Student: The target is an HMA domain-containing protein from Hyphomicrobiales: MSNLTDLSLVLKGFQMETVEMNVVGMDCASCVAKVDKGLRALPGVLDVNVSLNSTIAIVQIDPEIIGADILHETVVDLGYKVSN

The starting binder is a nanobody: EVQLVESGGGLVQAGGSLRLSCVASGIDFYGHINAWYRQPPGNERDWVATIGRSSTLYADSVKGRFTVSRDNAKNTLYLQMNSLEPEDTATYYCWDIRDQIWGQGTLVTVSS

The two are predicted to dock like this:
Amino acid sequence: MSNLTDLSLVLKGFQMETVEMNVVGMDCASCVAKVDKGLRALPGVLDVNVSLNSTIAIVQIDPEIIGADILHETVVDLGYKVSN
Amino acid sequence: EVQLVESGGGLVQAGGSLRLSCVASGIDFYGHINAWYRQPPGNERDWVATIGRSSTLYADSVKGRFTVSRDNAKNTLYLQMNSLEPEDTATYYCWDIRDQIWGQGTLVTVSS
Repeated sequence: MSNLTDLSLVLKGFQMETVEMNVVGMDCASCVAKVDKGLRALPGVLDVNVSLNSTIAIVQIDPEIIGADILHETVVDLGYKVSN
Repeated sequence: EVQLVESGGGLVQAGGSLRLSCVASGIDFYGHINAWYRQPPGNERDWVATIGRSSTLYADSVKGRFTVSRDNAKNTLYLQMNSLEPEDTATYYCWDIRDQIWGQGTLVTVSS
């Protein structure tokens, strides 16, 4: 536990993980919008921040519902690549 | 032109089973992200299940009762629904992530 403000009830209802992906092939604002929209459409995704300048997508997820594998598959299915 | 056509809906008694189908034309389901959603009467569309290349995910309300699958030779997405409850009554839609394409829906009514 690295956050002393958390309560056990709040922790149970506020499970969150951050997944960072370098999305290769985004070269325009519409590409960013497509990745953002596609990721947000997935159940268990709490928030999405996609940067064209850094080509990084930062995704907040509920790990009880969704994991990084389906996020990677989604980016690939939208027509882009994910690098580490 | 891309089309998704759902079928297999109907009236079923609580505790019963039903299998929905979604046939795609103009796109290939193999290896892509697809999902089932449902819209109960008078409510918003809710997520039911997702199938990807190697992953499947289910809403908590349907886990253990519903199974999503694909037949790649028939380009068809399936939703096997077991132990149906009246709360499962909805129009069921299939969905493809690529252009976020929806089918027309198939109505499932579960009577008590």

How does it sit?

Tutor: Mainly against the target's helices. Numbering each chain sequentially, the binder's His32 and Ile33 in CDR1 meet target Asp77, while Arg53 and Ser54 in CDR2 hydrogen-bond to target Glu73. In CDR3, Trp95, Ile97, Arg98 and Gln100 lie against the target's Ala41, Gly38 and Thr74, Asp77, and Lys37, respectively. Framework Trp47 covers target Pro43 and Ile65. All structures and binding changes here are computed, not measured.

Student: The first round edits the binder with Ile33Met+Arg53Ser. Does it bind better or worse?

Tutor: Worse, by prediction. Ile33 rests on the target's Ile70, Glu73 and Asp77, and Arg53's backbone bonds to Glu73. The variant has no reliable pose, so neither edit can be singled out.

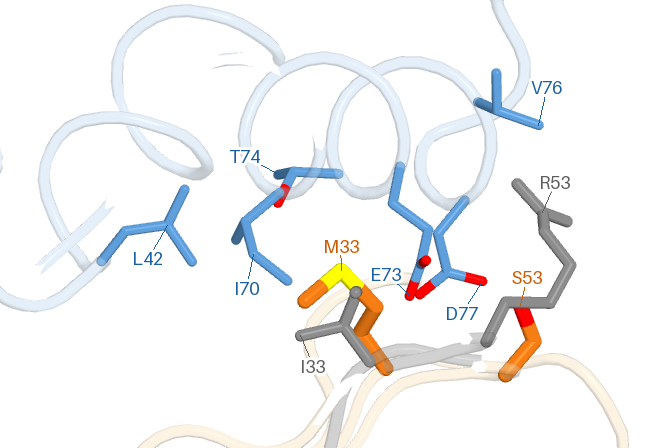
Ile33Met+Arg53Ser near target Ile70, Glu73 and Asp77, with old side chains gray, new ones orange and target residues blue. Only one of the repeated predictions is pictured each time, with dashes for its possible hydrogen bonds; only those that persist from model to model count as bonds in the text.

Student: Is Gly52Glu+Ser55Thr+Arg98Lys+Gln100Ile likely to gain or lose affinity?

Tutor: Likely to lose it, and its placement is uncertain. Gly52 skirts target Glu73, so a glutamate there might be repelled, but any of the edits could be responsible.

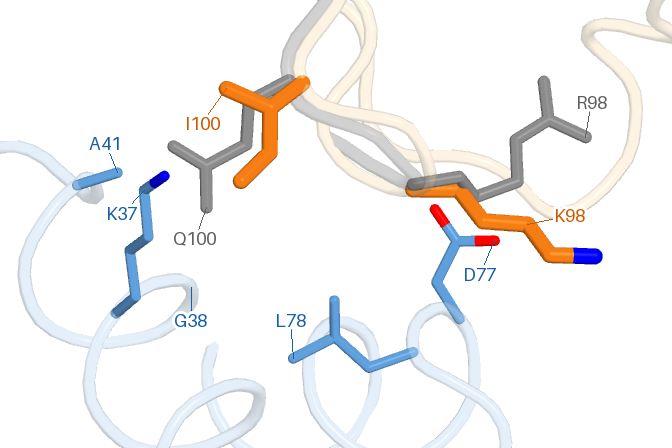
Gln100Ile and Arg98Lys, laid onto the earlier pose, near target Lys37 and Asp77.

Student: Is Ile33Thr beneficial, detrimental or neutral?

Tutor: Detrimental in the prediction, with no dependable pose. Threonine is branched like isoleucine but smaller and polar, so it may cover target Ile70 poorly.

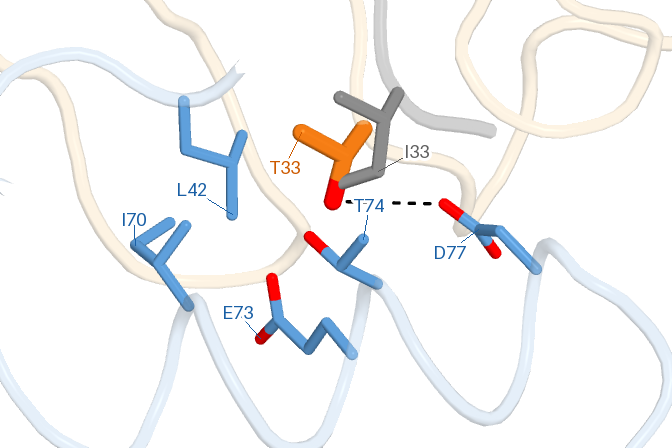
Ile33Thr near target Ile70, Glu73 and Asp77.

Student: Would Ile97Met+Gln100Glu bind better or worse?

Tutor: Far better, as modelled. Met97 keeps isoleucine's contacts with target Gly38 and Thr74 and also reaches Asp77 and Leu78. Glu100 turns simple contact with target Lys37 into a salt bridge. The binder's Ser55 gains a backbone bond to Glu73, although His32 loses its hold on Asp77. Fuller packing and charge pairing could both help, and both edits carry forward in the best design so far.

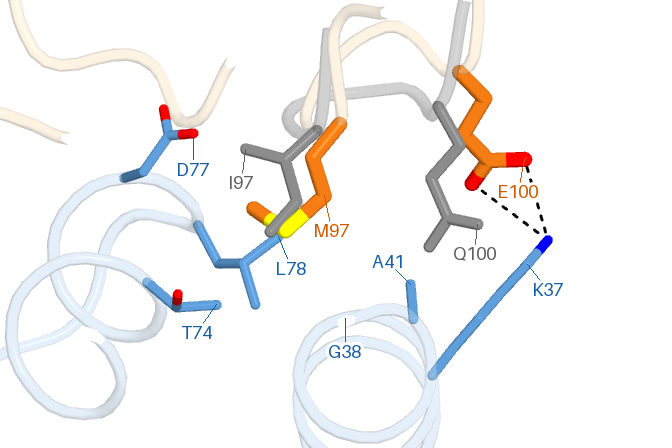
Ile97Met+Gln100Glu near target Lys37, Gly38, Thr74 and Leu78.

Student: On that design, does Ile33Tyr gain or lose affinity?

Tutor: It is expected to lose a great deal. Ile33 fits against the target's Glu73, Thr74 and Asp77, while the tyrosine variant cannot be placed with confidence. The ring is probably too bulky.

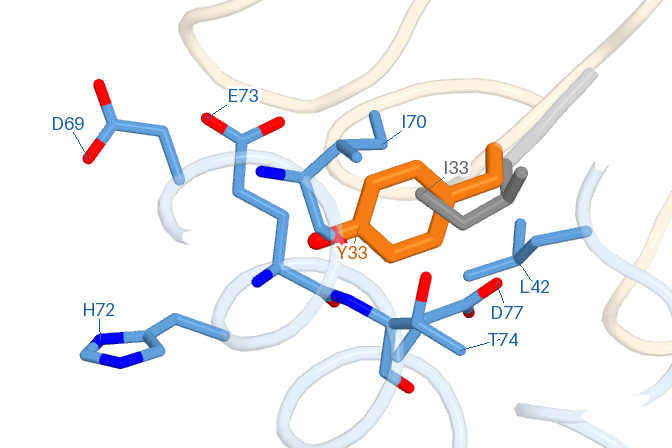
Ile33Tyr, laid onto the earlier pose, near target Glu73, Thr74 and Asp77.

Student: How would you label His32Leu?

Tutor: Strongly detrimental, by prediction. Leucine presses on target Asp77, which histidine only grazes, but the binder's Ser55 loses its backbone bond to Glu73. A greasy side chain may be a poor neighbour for a carboxylate.

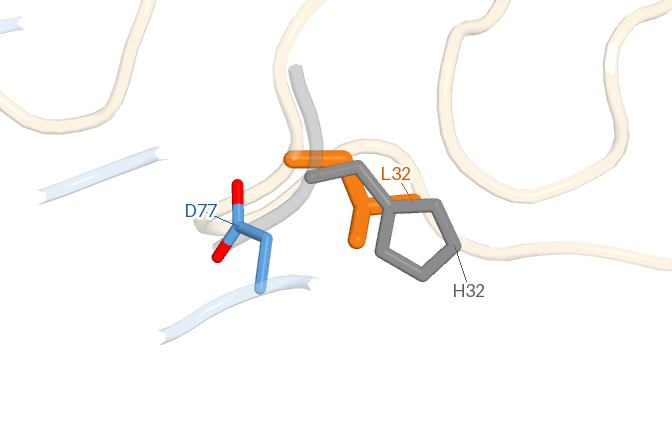
His32Leu beside target Asp77.

Student: Is Ser54Lys worth ordering?

Tutor: Its predicted binding is about the same. The side-chain hydrogen bond to target Glu73 goes, while the backbone one stays. That suggests this hydroxyl is dispensable.

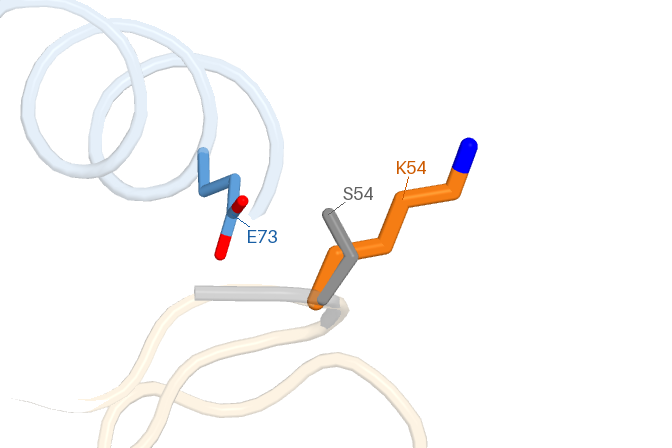
Ser54Lys beside target Glu73.

Student: Does Arg98Lys gain or lose affinity?

Tutor: Likely neither. Lysine gives up the salt bridge with target Asp77 but still lies against that residue and bonds to its backbone, which may be enough.

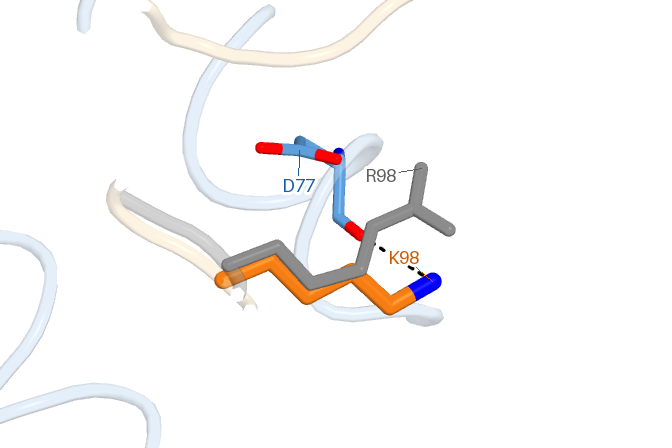
Arg98Lys beside target Asp77.

Student: Which label fits His32Lys?

Tutor: Neutral, as computed. Like histidine, lysine only brushes target Asp77, and the binder's Arg98 loses its salt bridge there. Positive charge alone seems to add little at position 32.

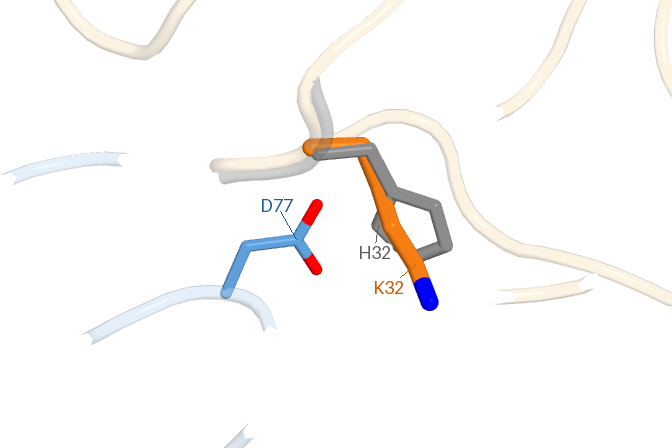
His32Lys beside target Asp77.

Student: Is Ser55Leu better or worse?

Tutor: Much worse, the predictions say. Serine touches target Ile70 and hydrogen-bonds to Glu73 through both backbone and side chain. Leucine leans on Asp69, Ile70 and Glu73 but makes neither bond, and the added packing apparently cannot compensate.

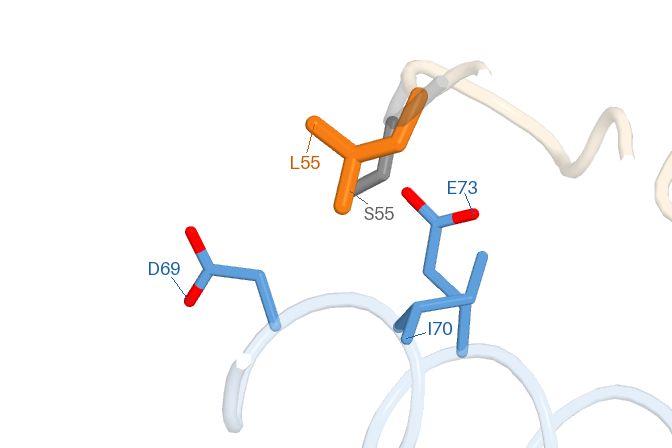
Ser55Leu near target Asp69, Ile70 and Glu73.

Student: What happens to affinity with Gly31Pro+Arg53Met+Ser54Lys+Arg98Tyr?

Tutor: It is likely to fall sharply. Tyr98 reaches target Leu78 but loses the salt bridge and hydrogen bond to Asp77. Met53 keeps arginine's contacts, and Pro31 stays peripheral, though it could strain the loop. Ser54Lys is tolerated alone, but the other edits' effects cannot be separated.

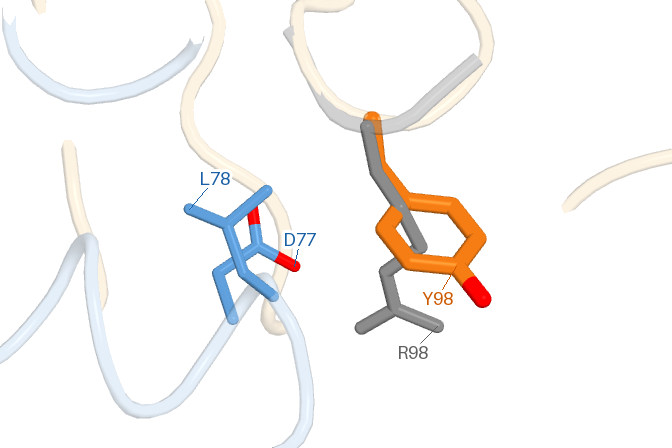
Arg98Tyr near target Asp77 and Leu78.

Student: And the label for Ile33Met alone?

Tutor: Predicted to be strongly detrimental. Methionine keeps isoleucine's contacts and adds target Ile70, while the binder's Arg53 stops packing on Glu73. Those contacts hardly explain so large a drop; isoleucine's stiffer, branched shape may matter.

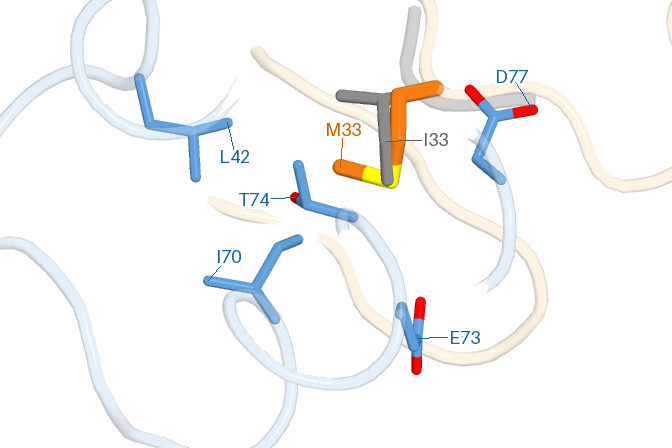
Ile33Met near target Ile70, Glu73, Thr74 and Asp77.

Student: Does Gly31Arg+His32Asn+Gly52Tyr+Ser55Leu bind better or worse?

Tutor: Far worse in the model, with no trustworthy pose. Ser55Leu is already costly alone, and tyrosine at 52 may crowd target Ile70 and Glu73.

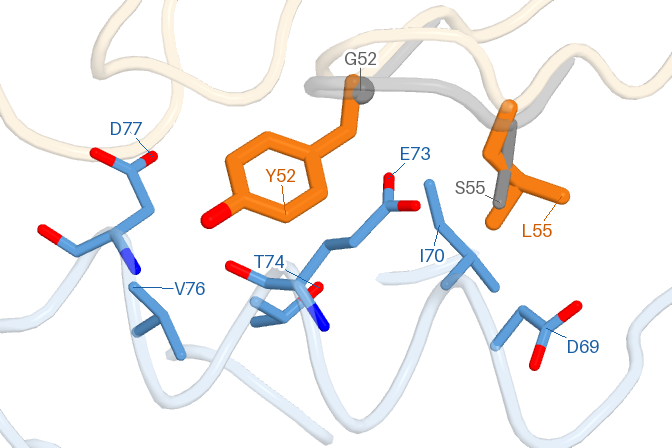
Gly52Tyr and Ser55Leu, laid onto the earlier pose, near target Ile70 and Glu73.

Student: Is His32Arg likely to gain or lose affinity?

Tutor: Likely to gain. Arginine settles against target Asp77, where histidine makes only glancing contact. Leucine offers contact without charge and lysine charge with little contact, so having both may be what helps, though no salt bridge appears. This becomes the best design so far.

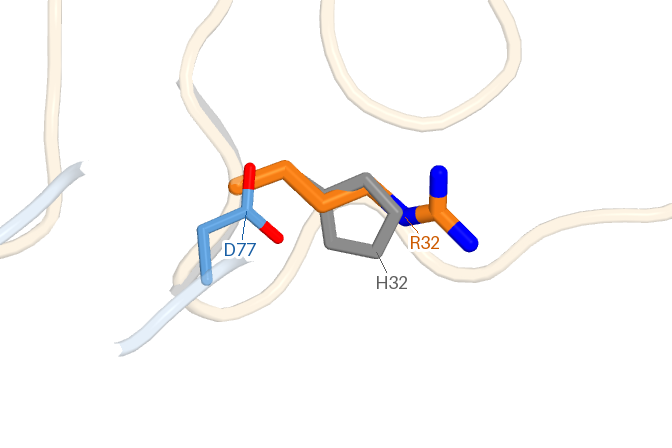
His32Arg beside target Asp77.

Student: Where does Ser55Phe fall?

Tutor: It is predicted to be detrimental. The ring lies on target Ile70 and Glu73 but forfeits serine's hydrogen bonds. The binder's Arg32 and Ile33 also lose contacts, suggesting that the bulk shifts the fit.

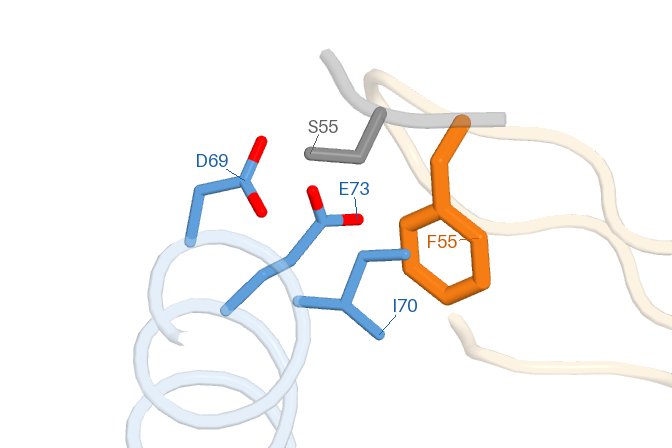
Ser55Phe near target Asp69, Ile70 and Glu73.

Student: Would Asp28Ser bind better or worse?

Tutor: Neither; modelled binding is about the same. Both residues at this CDR1 position lack steady contact with the target.

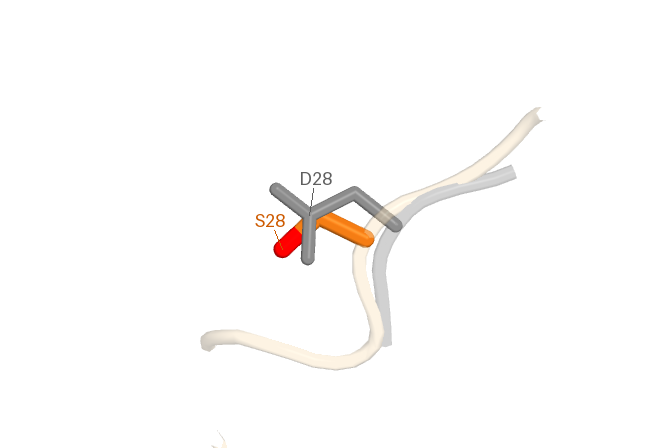
Asp28Ser, with no target residue close enough to draw.

Student: Does Arg53Ala+Leu57Ile+Met97Leu+Arg98Lys gain or lose affinity?

Tutor: A gain is expected. Leu97 trades target Asp77 for Leu42 and keeps Gly38, Thr74 and Leu78, plausibly a better hydrophobic match. Ala53 retains arginine's contacts with Glu73. Ile57 stays on target Ile66 and Ile70 but leaves Pro43, and Lys98 drops the salt bridge. No single edit can take the credit, and all carry forward in the best design so far.

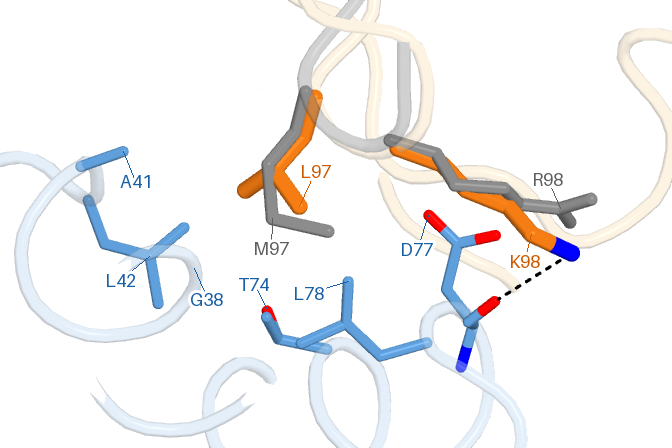
Met97Leu and Arg98Lys near target Leu42, Thr74, Asp77 and Leu78.

Student: What label does Ser55Arg+Trp95Ser get?

Tutor: Strongly detrimental, by prediction, and no convincing pose emerges. The edits remove both the hydroxyl that bonds to target Glu73 and the ring covering target Ala41. Either loss could matter.

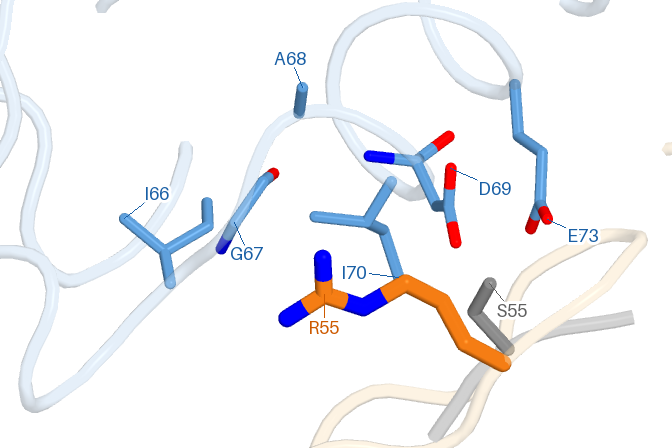
Ser55Arg, laid onto the earlier pose, near target Asp69, Ile70 and Glu73.

Student: Is Lys98Arg better or worse?

Tutor: About the same, as computed. Arginine restores the salt bridge with target Asp77 and keeps the other contacts, again suggesting that this bridge adds little. Lys98 stays.

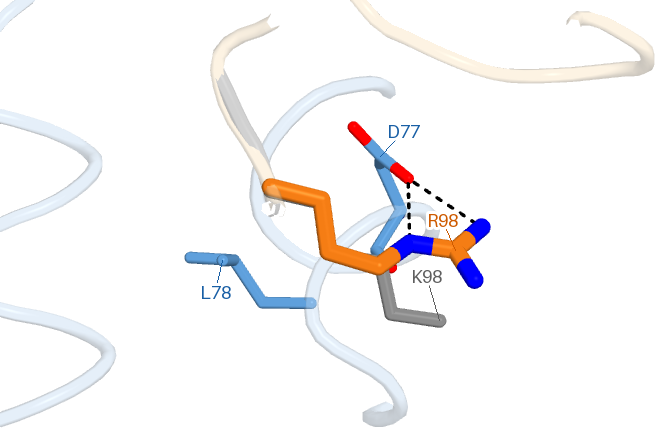
Lys98Arg near target Asp77 and Leu78.

Student: Which design is best overall?

Tutor: The one carrying His32Arg+Arg53Ala+Leu57Ile+Ile97Leu+Arg98Lys+Gln100Glu. It has a confident modelled interface and is predicted to bind far better than the starting design.

Its sequence is: EVQLVESGGGLVQAGGSLRLSCVASGIDFYGRINAWYRQPPGNERDWVATIGASSTIYADSVKGRFTVSRDNAKNTLYLQMNSLEPEDTATYYCWDLKDEIWGQGTLVTVSS

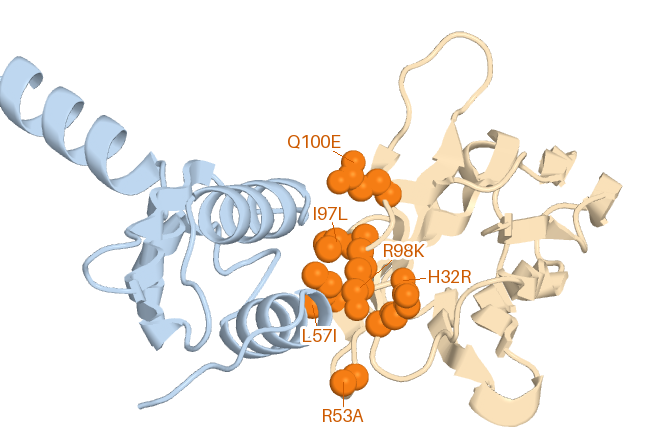
The final complex, with the target pale blue, the binder pale orange and side chains that differ from the start as orange spheres.

Student: So what does this target want from a binder?

Tutor: The predictions favor hydrophobic packing on its helices, with polar partners for its charged residues. On the binder, they favor isoleucine at 33 against target Thr74 and its neighbours, and a small serine at 55 bonding to target Glu73. Around target Asp77, they favor arginine at 32 and either lysine or arginine at 98.

They also favor leucine at 97, against target Leu42 and Leu78, and glutamate at 100, facing target Lys37, though both arrive alongside other edits. The binder's Trp47, Ile57 and Trp95 complete the hydrophobic cover, while positions 28 and 54 appear tolerant. The predictions argue against replacing Ile33, putting leucine at 32, or trading Ser55's hydrogen bonds for bulk, even where the new side chain touches more of the target.